# Reshaping a minibinder for an ArsR family regulator, one swap at a time

The target, a bacterial ArsR family transcriptional regulator: MQEIAAISKALGEENRLRAVTALQGREMCVCQLTELLGLAPSTVSKHMAVLRAAGLVESWKEGRWVHYRLANRGAPPAVRQALAWAAKWLQGSPRARQDAARLKKILRLDKEELCRRQGRCRG

The starting design, a 65-residue minibinder with three helices: SMKDEAIAFLETLLSQMDANDPYFQEPRRMAEEQIERVKKIDDDEEMLEAMREFLIRFFSWAANN

A model of the two together, with the target as the first chain:
Amino acid sequence: MQEIAAISKALGEENRLRAVTALQGREMCVCQLTELLGLAPSTVSKHMAVLRAAGLVESWKEGRWVHYRLANRGAPPAVRQALAWAAKWLQGSPRARQDAARLKKILRLDKEELCRRQGRCRG
Amino acid sequence: SMKDEAIAFLETLLSQMDANDPYFQEPRRMAEEQIERVKKIDDDEEMLEAMREFLIRFFSWAANN
């Protein structure tokens, strides 16, 4: 299976596409992604694991919380191309605009409170 | 132009799918058909819509195959 097939499979789910679009140009904690997507926390974590396994996102802990960003310029060319395509062609959709408006509000929320409400405040 | 960008994207996509691999027969056909569709689109908003629809279909195909 060639690289393009694996990357395309990772992007073939609506909520993973939403997550990639939301991460354009920013970092987000898993709690902010969970709030945006409106899915169960464990489901969001599984989606992010799929994206990370395909090399499309990177993760790290900052304090007690997992954070994500899109893969950077050090990623394989196929990954960088796929992310560029998502940025070029996907951001203008009605769902992307709706998510962008919600994200604006979510980014102002207290991260500790979001994570607590989602059952992620374990440290 | 946006038309030129769309065609370049589709040609780049085709170049990454081995023409001799049966797995890629269908997605290559999808991309080739999209090039012909794109040549007939002059409006930029229509072009953006067509390319979004294509990309969603392409990724969905991969997820199911």

The site spans two mostly helical stretches of the target. Near its N-terminus, small residues such as Ala5, Ser8 and Gly12 lie among Ile4, Lys9, Leu11 and Leu17. Farther along the chain, Trp85, Trp89 and Leu90 offer a hydrophobic surface, with polar Gln81, Lys88 and Ser93 nearby. The binder meets these stretches mainly through helices 1 and 3.

All structures and binding outcomes here come from computation, not from experiments. Each round makes one swap in the baseline, the best binder so far, and compares the two.

## 1. What does Phe59→Met do on helix 3?

The binder's Phe59 rests against the target's Ser8, Leu11 and Leu17. With methionine there, predicted binding is weaker, and the starting design remains the baseline. The variant has no reliably modelled pose, so its contacts are unknown. A flexible chain may cover the leucines less well than a broad ring.

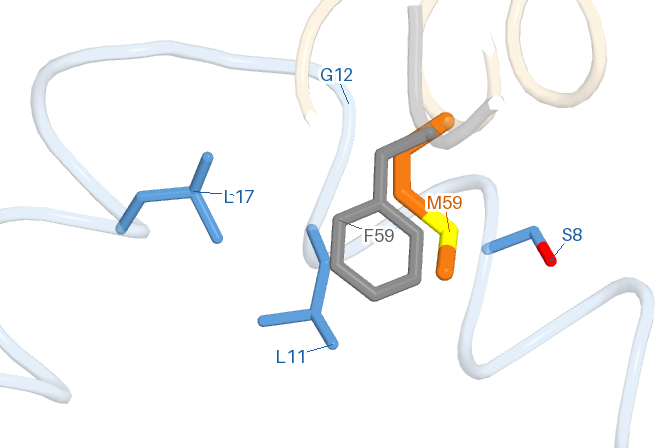
Phe59→Met, with the old side chain in gray, the new one in orange, and target residues Ser8, Leu11, Gly12 and Leu17 in blue. Dashes in these pictures mark polar contacts in a single prediction; the discussion ignores those that don't recur across predictions.

## 2. How does Ser60→Lys fare next door?

Ser60, also on the binder's helix 3, only grazes the target's Gly12. Lysine makes predicted binding stronger, so Lys60 joins the baseline. Its contact with Gly12 is just as faint, which leaves the gain unexplained. The longer side chain may suit this edge of the interface.

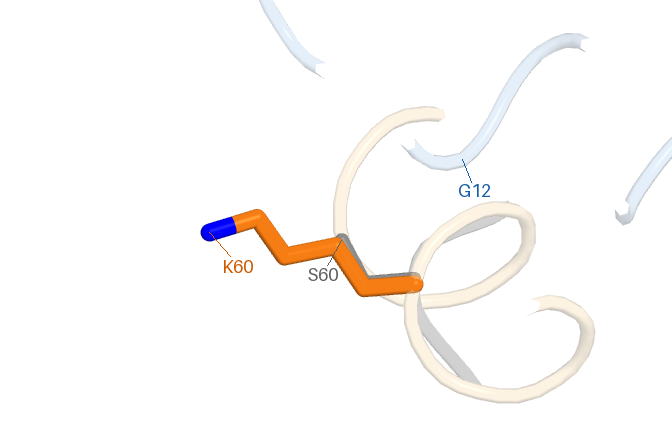
Ser60→Lys beside the target's Gly12.

## 3. What happens when Lys60→Glu reverses the charge?

The binder's new Lys60 makes only glancing contact with target Gly12. Predicted binding is far weaker with glutamate, and lysine stays. The complex is too uncertain to inspect, but a negative charge seems unwelcome here. Even a position with little contact can be sensitive to its side chain.

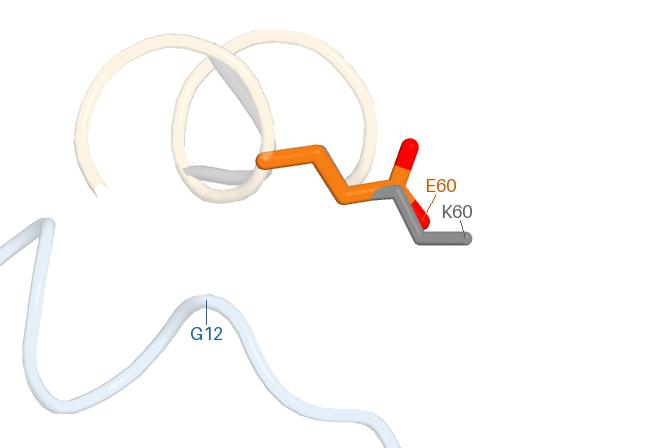
Lys60→Glu, shown with Gly12 of the target.

## 4. What comes of Gln16→Val on helix 1?

The binder's Gln16 forms a hydrogen bond with the target's Gln81. The swap gives weaker predicted binding and is dropped. Val16 holds no lasting contact with the target, although binder Leu55 picks up target Trp85. Valine's short side chain cannot hydrogen bond, so the lost link to Gln81 is the likely cost.

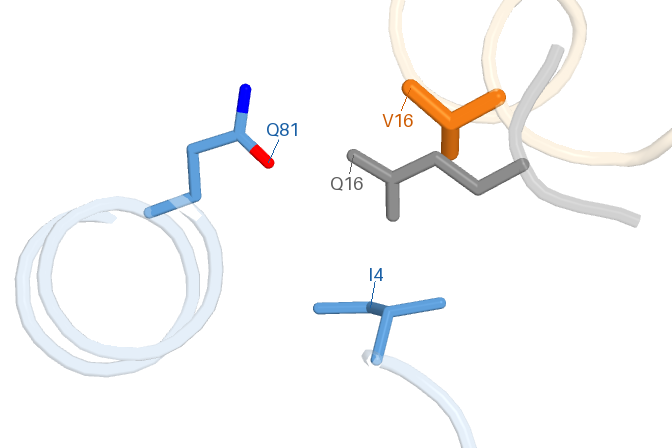
Gln16→Val near target residues Ile4 and Gln81.

## 5. How does the polar swap Phe59→Asn play out?

This round puts a small amide in place of the binder ring that lies against target Ser8, Leu11 and Leu17. Predicted binding comes out weaker, so Phe59 stays.

Asn59 hydrogen bonds to Ser8 and still touches Leu11, but no longer reaches Leu17. Binder Leu55 also shifts from target Leu90 to Trp85. The new hydrogen bond apparently cannot repay the lost hydrophobic packing.

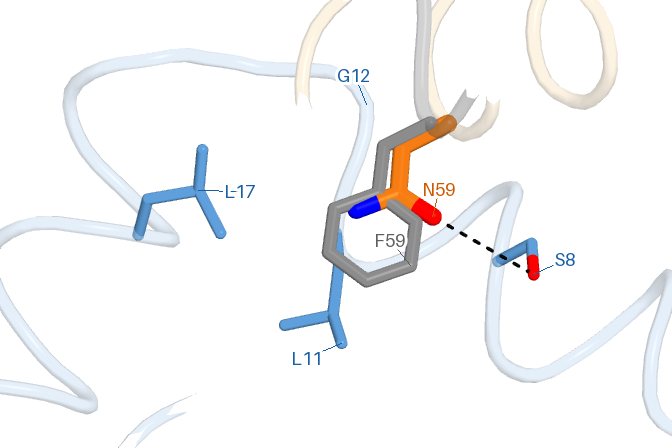
Phe59→Asn among the target's Ser8, Leu11, Gly12 and Leu17.

## 6. What does the added bulk of Ala62→Trp do?

Near the end of the binder's helix 3, Ala62 sits against target Ser8 and Lys9. Predicted binding is about the same with tryptophan, and the baseline keeps alanine. Trp62 retains those neighbors and also reaches target Ala5. The benefit of that extra surface may be offset by the difficulty of fitting such a large side chain.

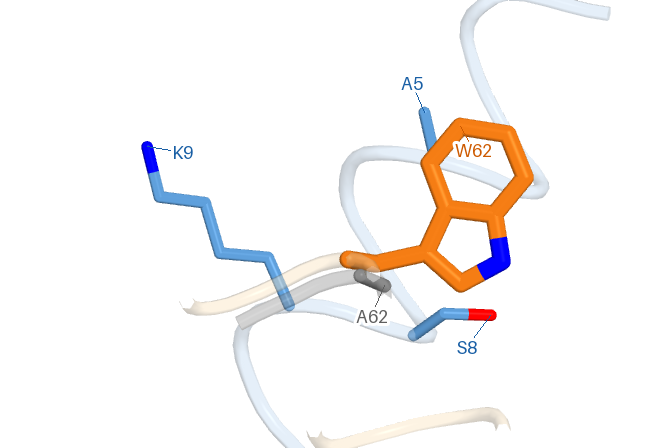
Ala62→Trp with target residues Ala5, Ser8 and Lys9.

## 7. What follows when Glu5→Ile removes a charge?

Glu5, on the binder's helix 1, forms a salt bridge with the target's Lys88. Isoleucine leaves predicted binding far weaker, so glutamate remains. No dependable pose emerges for the variant. Since a hydrocarbon side chain cannot pair with lysine's charge, losing the salt bridge is a plausible cause.

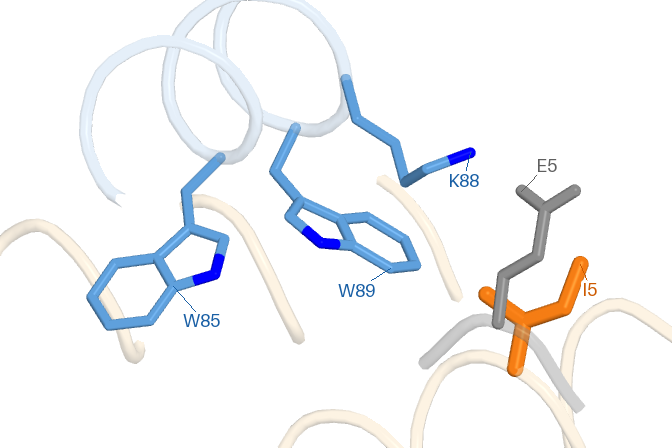
Glu5→Ile alongside the target's Trp85, Lys88 and Trp89.

## 8. Where does Ala62→Phe take the design?

The binder's Ala62 still offers just a methyl group to target Ser8 and Lys9. With phenylalanine, predicted binding is far stronger, and Phe62 enters the baseline.

The ring keeps those contacts and extends to target Ala5. Tryptophan reaches the same residues without the gain, so the list of neighbors cannot explain the difference. The smaller ring probably fits more comfortably over this face of the helix, where short side chains leave a shallow surface.

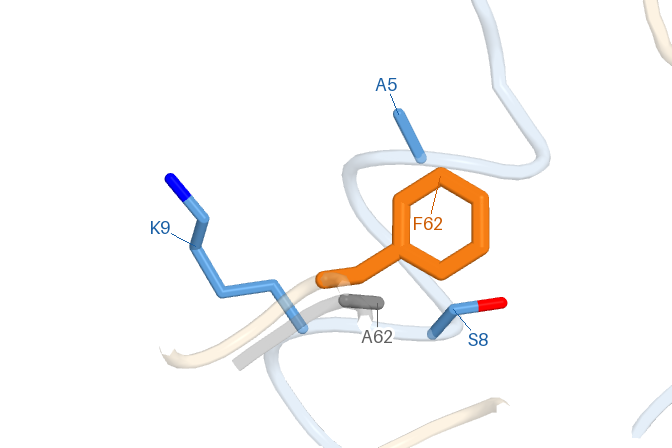
Ala62→Phe next to Ala5, Ser8 and Lys9 of the target.

## 9. How does helix 2 respond to Phe24→Glu?

In the current baseline, the binder's Phe24 leans on target Gln2 and Ile4. Predicted binding is weaker after the swap, which is set aside. Glu24 merely brushes the target's Met1 and Ile4. A carboxylate prefers water and is likely a poor partner for these nonpolar side chains.

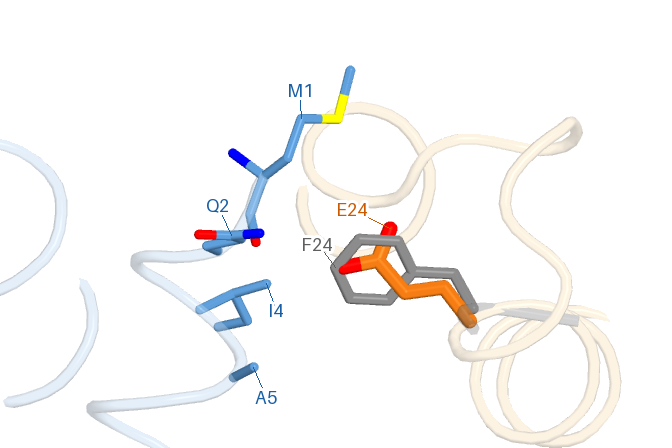
Phe24→Glu by the target's Met1, Gln2, Ile4 and Ala5.

## 10. What about Phe24→Met?

The same binder ring, resting on target Gln2 and Ile4, now gives way to methionine. There is little change in predicted binding, and Phe24 stays. Like glutamate, Met24 only skims target Met1 and Ile4. The comparison suggests that nonpolar character matters more here than close packing by a ring.

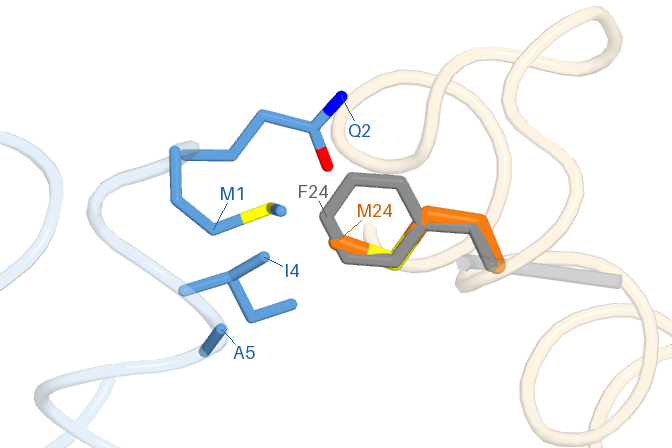
Phe24→Met with target residues Met1, Gln2, Ile4 and Ala5.

## 11. What is the effect of Phe62→Leu?

The binder's Phe62 spans target Ala5, Ser8 and Lys9, and leucine replaces its ring with a branched hydrocarbon. The result is far weaker predicted binding, so the ring is retained.

Leu62 touches only Ser8. Contacts appear elsewhere, with binder Phe24, Lys60 and Ala63 meeting target Met1, Gly12 and Lys9 respectively, but they do not rescue the design. Position 62 seems to depend on shape and reach, beyond simple hydrophobicity.

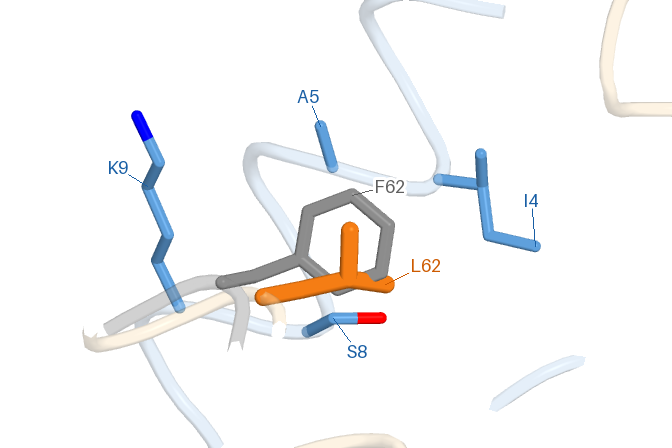
Phe62→Leu facing the target's Ile4, Ala5, Ser8 and Lys9.

## 12. How does Phe9→Met work out on helix 1?

The binder's Phe9 lies against another aromatic residue, the target's Trp85. Predicted binding is stronger with methionine, and Met9 is carried forward.

Met9 still meets Trp85, while binder Phe24 gains contact with target Met1 and binder Met47 with target Trp89. A slimmer, more flexible side chain may mold itself to the tryptophan and let the surrounding interface settle.

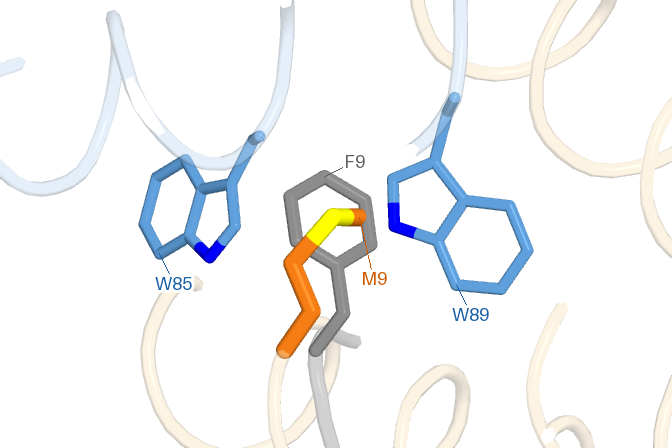
Phe9→Met beside target residues Trp85 and Trp89.

## 13. What does Phe62→Asp do beside a lysine?

The binder's Phe62 covers target Ala5, Ser8 and the positively charged Lys9. Aspartate makes predicted binding far weaker, and the baseline stands.

Asp62 forms a salt bridge with Lys9 but gives up Ala5 and Ser8. Binder Tyr23 now touches target Ala5, while binder Phe24 loses target Met1. The charge pair is apparently worth much less than the ring's coverage of the helix.

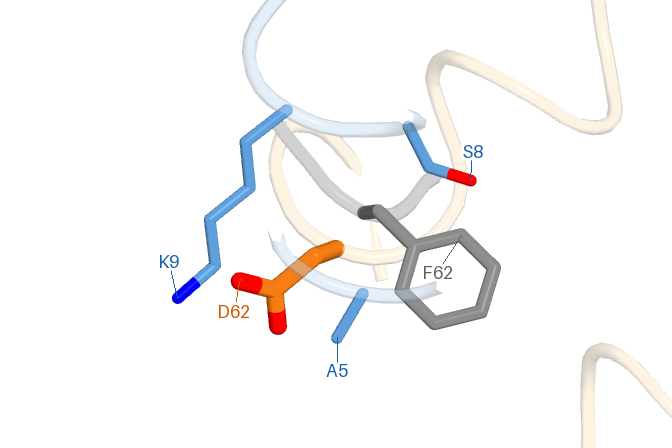
Phe62→Asp with the target's Ala5, Ser8 and Lys9.

## 14. What changes with Met9→Tyr?

Met9 nestles against target Trp85, and this swap returns an aromatic ring to that binder position. Predicted binding turns weaker, so methionine stays. Tyr9 touches Trp85, but binder Thr12 and Leu13 both lose contact with it, and binder Phe24 parts from target Met1. The rigid ring may hold its neighbors off the target, which would fit methionine's advantage over phenylalanine too.

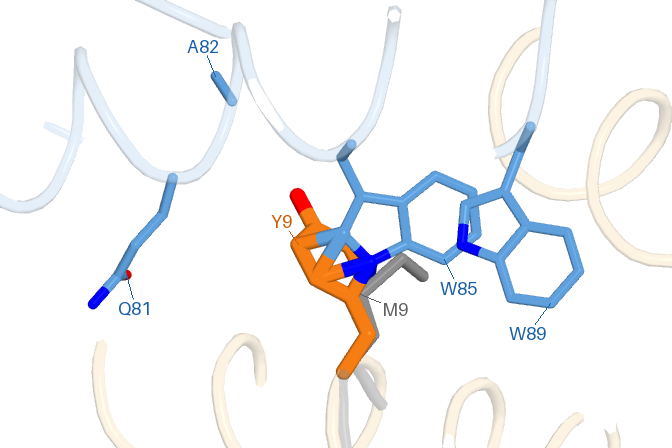
Met9→Tyr near target residues Gln81, Ala82, Trp85 and Trp89.

## 15. How does Met2→Phe fare at the start of helix 1?

The binder's Met2 rests on the target's Trp89. Phenylalanine leaves predicted binding essentially unchanged and is not adopted. Phe2 keeps the Trp89 contact and adds target Lys88. Either nonpolar side chain seems adequate, perhaps because added packing counts for little so near the end of a chain.

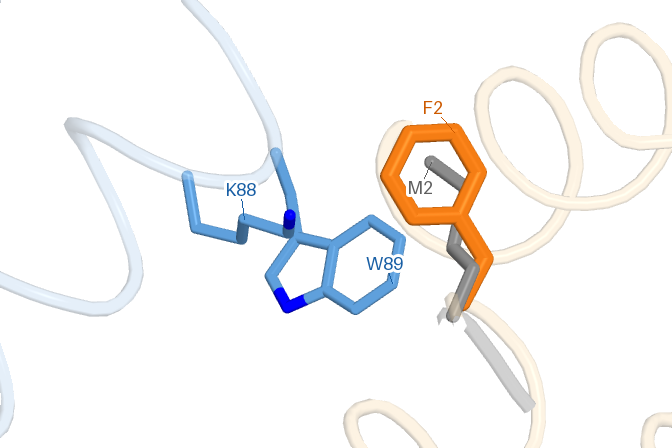
Met2→Phe alongside the target's Lys88 and Trp89.

## 16. What does Arg52→Gln mean for helix 3?

In the baseline, the binder's Arg52 lies along target Leu90 and Ser93. Predicted binding holds roughly steady with glutamine, and arginine remains. Gln52 touches the same residues, though binder Phe24 loses target Met1. Arginine makes no salt bridge with the target here, which may be why its charge is dispensable.

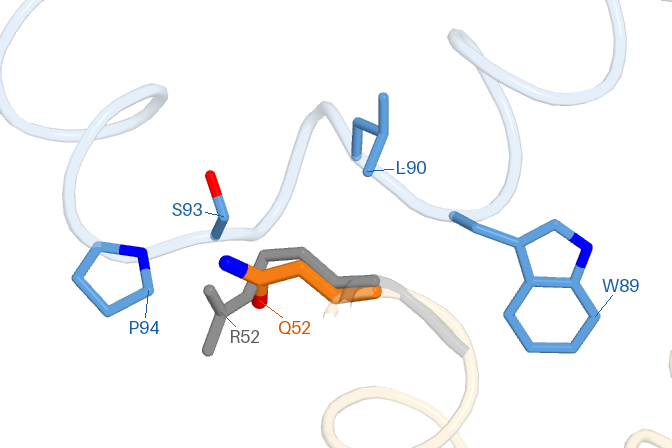
Arg52→Gln with target residues Trp89, Leu90, Ser93 and Pro94.

## 17. Where does the nonpolar swap Lys60→Ile lead?

The binder's Lys60 is still only just in touch with target Gly12. With isoleucine, predicted binding is much the same, so Lys60 keeps its place. Ile60 sits more firmly against Gly12. A positive charge therefore looks optional: lysine and isoleucine may both supply useful hydrocarbon surface without glutamate's negative charge.

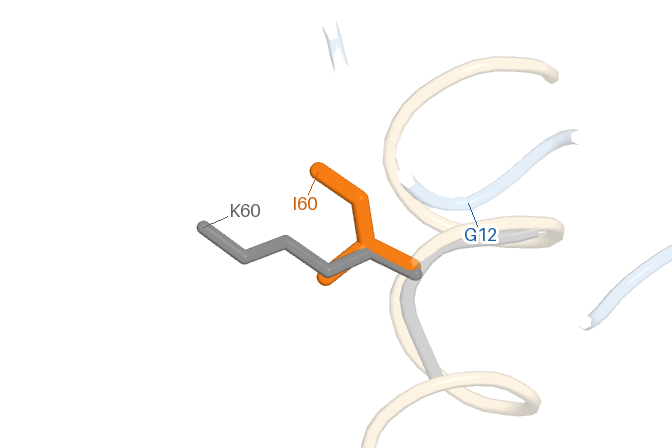
Lys60→Ile next to the target's Gly12.

## 18. How does Phe62→Asn turn out?

A neutral amide replaces the binder ring lying across target Ala5, Ser8 and Lys9. Weaker predicted binding follows, and Phe62 stays.

Asn62 contacts only Ser8, while binder Phe24 trades target Met1 for Gln2 and Ala5. Reduced coverage of the helix is again the likely problem. The contacts do not clearly explain why the penalty is milder than with leucine.

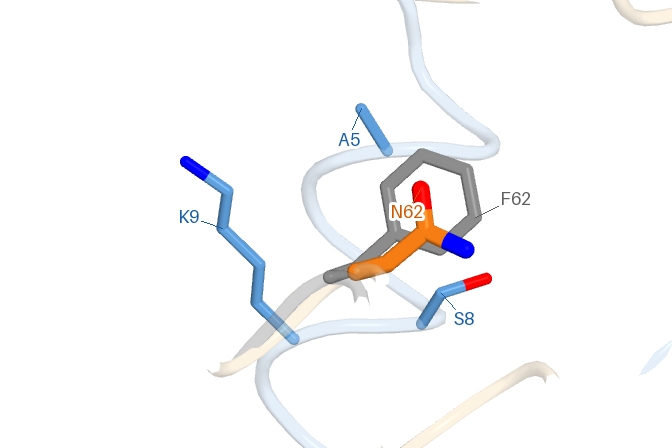
Phe62→Asn by Ala5, Ser8 and Lys9 of the target.

## 19. What happens when Arg52→Phe adds a ring?

The binder's Arg52 meets target Leu90 and Ser93 with a long, charged side chain. Predicted binding stays about level with phenylalanine, and the baseline is unchanged. Phe52 keeps the same neighbors, while binder Leu55 loses target Trp85. With charged, polar and aromatic residues performing alike, this position appears tolerant.

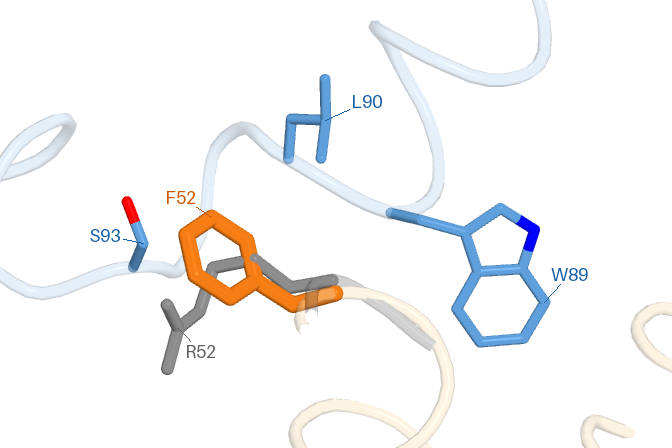
Arg52→Phe near the target's Trp89, Leu90 and Ser93.

## The best design of the series

The top-ranked binder carries Ser60→Lys + Ala62→Phe + Phe9→Met. Its predicted binding is far stronger than the starting design's, and its interface is modelled with confidence.

Its sequence: SMKDEAIAMLETLLSQMDANDPYFQEPRRMAEEQIERVKKIDDDEEMLEAMREFLIRFFKWFANN

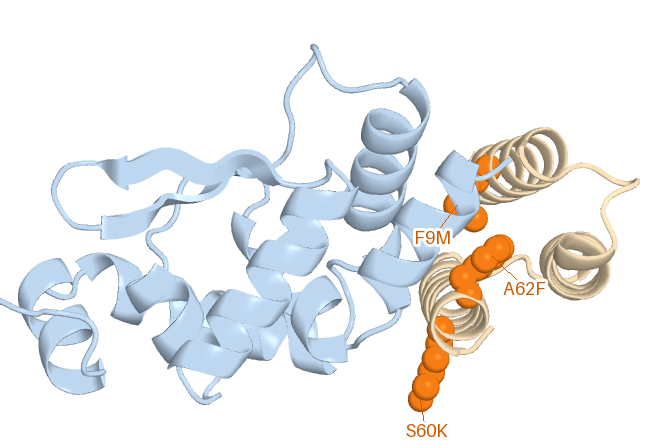
The whole final complex, with the target in pale blue, the binder in pale orange, and the binder's changed side chains Met9, Lys60 and Phe62 as orange spheres.

## What this target wants from a binder

On the target's N-terminal stretch, the predictions favor phenylalanines at binder positions 59 and 62. Phe59 covers target Ser8, Leu11 and Leu17, while Phe62 covers Ala5, Ser8 and Lys9. Binder position 24 adds a nonpolar neighbor for target Ile4, and phenylalanine or methionine serves about equally well.

Around the target's tryptophans, the favored design presents a largely aliphatic surface. Binder Met9, Thr12, Leu13 and Leu55 meet Trp85, with flexible methionine preferred to either ring tried at position 9. Binder Met2, Ala6, Met47, Leu48, Met51 and Leu55 gather around Trp89, though of these only Met2 is varied here. The polar pairings also look worth keeping: binder Glu5 with target Lys88, and binder Gln16 with target Gln81. There is more freedom at binder positions 2 and 52, and position 60 accepts lysine or isoleucine.

The predictions argue against acidic residues at binder positions 24, 60 and 62, and against shrinking the rings at 59 and 62, even in exchange for a hydrogen bond or salt bridge. They also prefer phenylalanine to the bulkier tryptophan at 62, suggesting that how well a side chain fits matters more than how much it touches.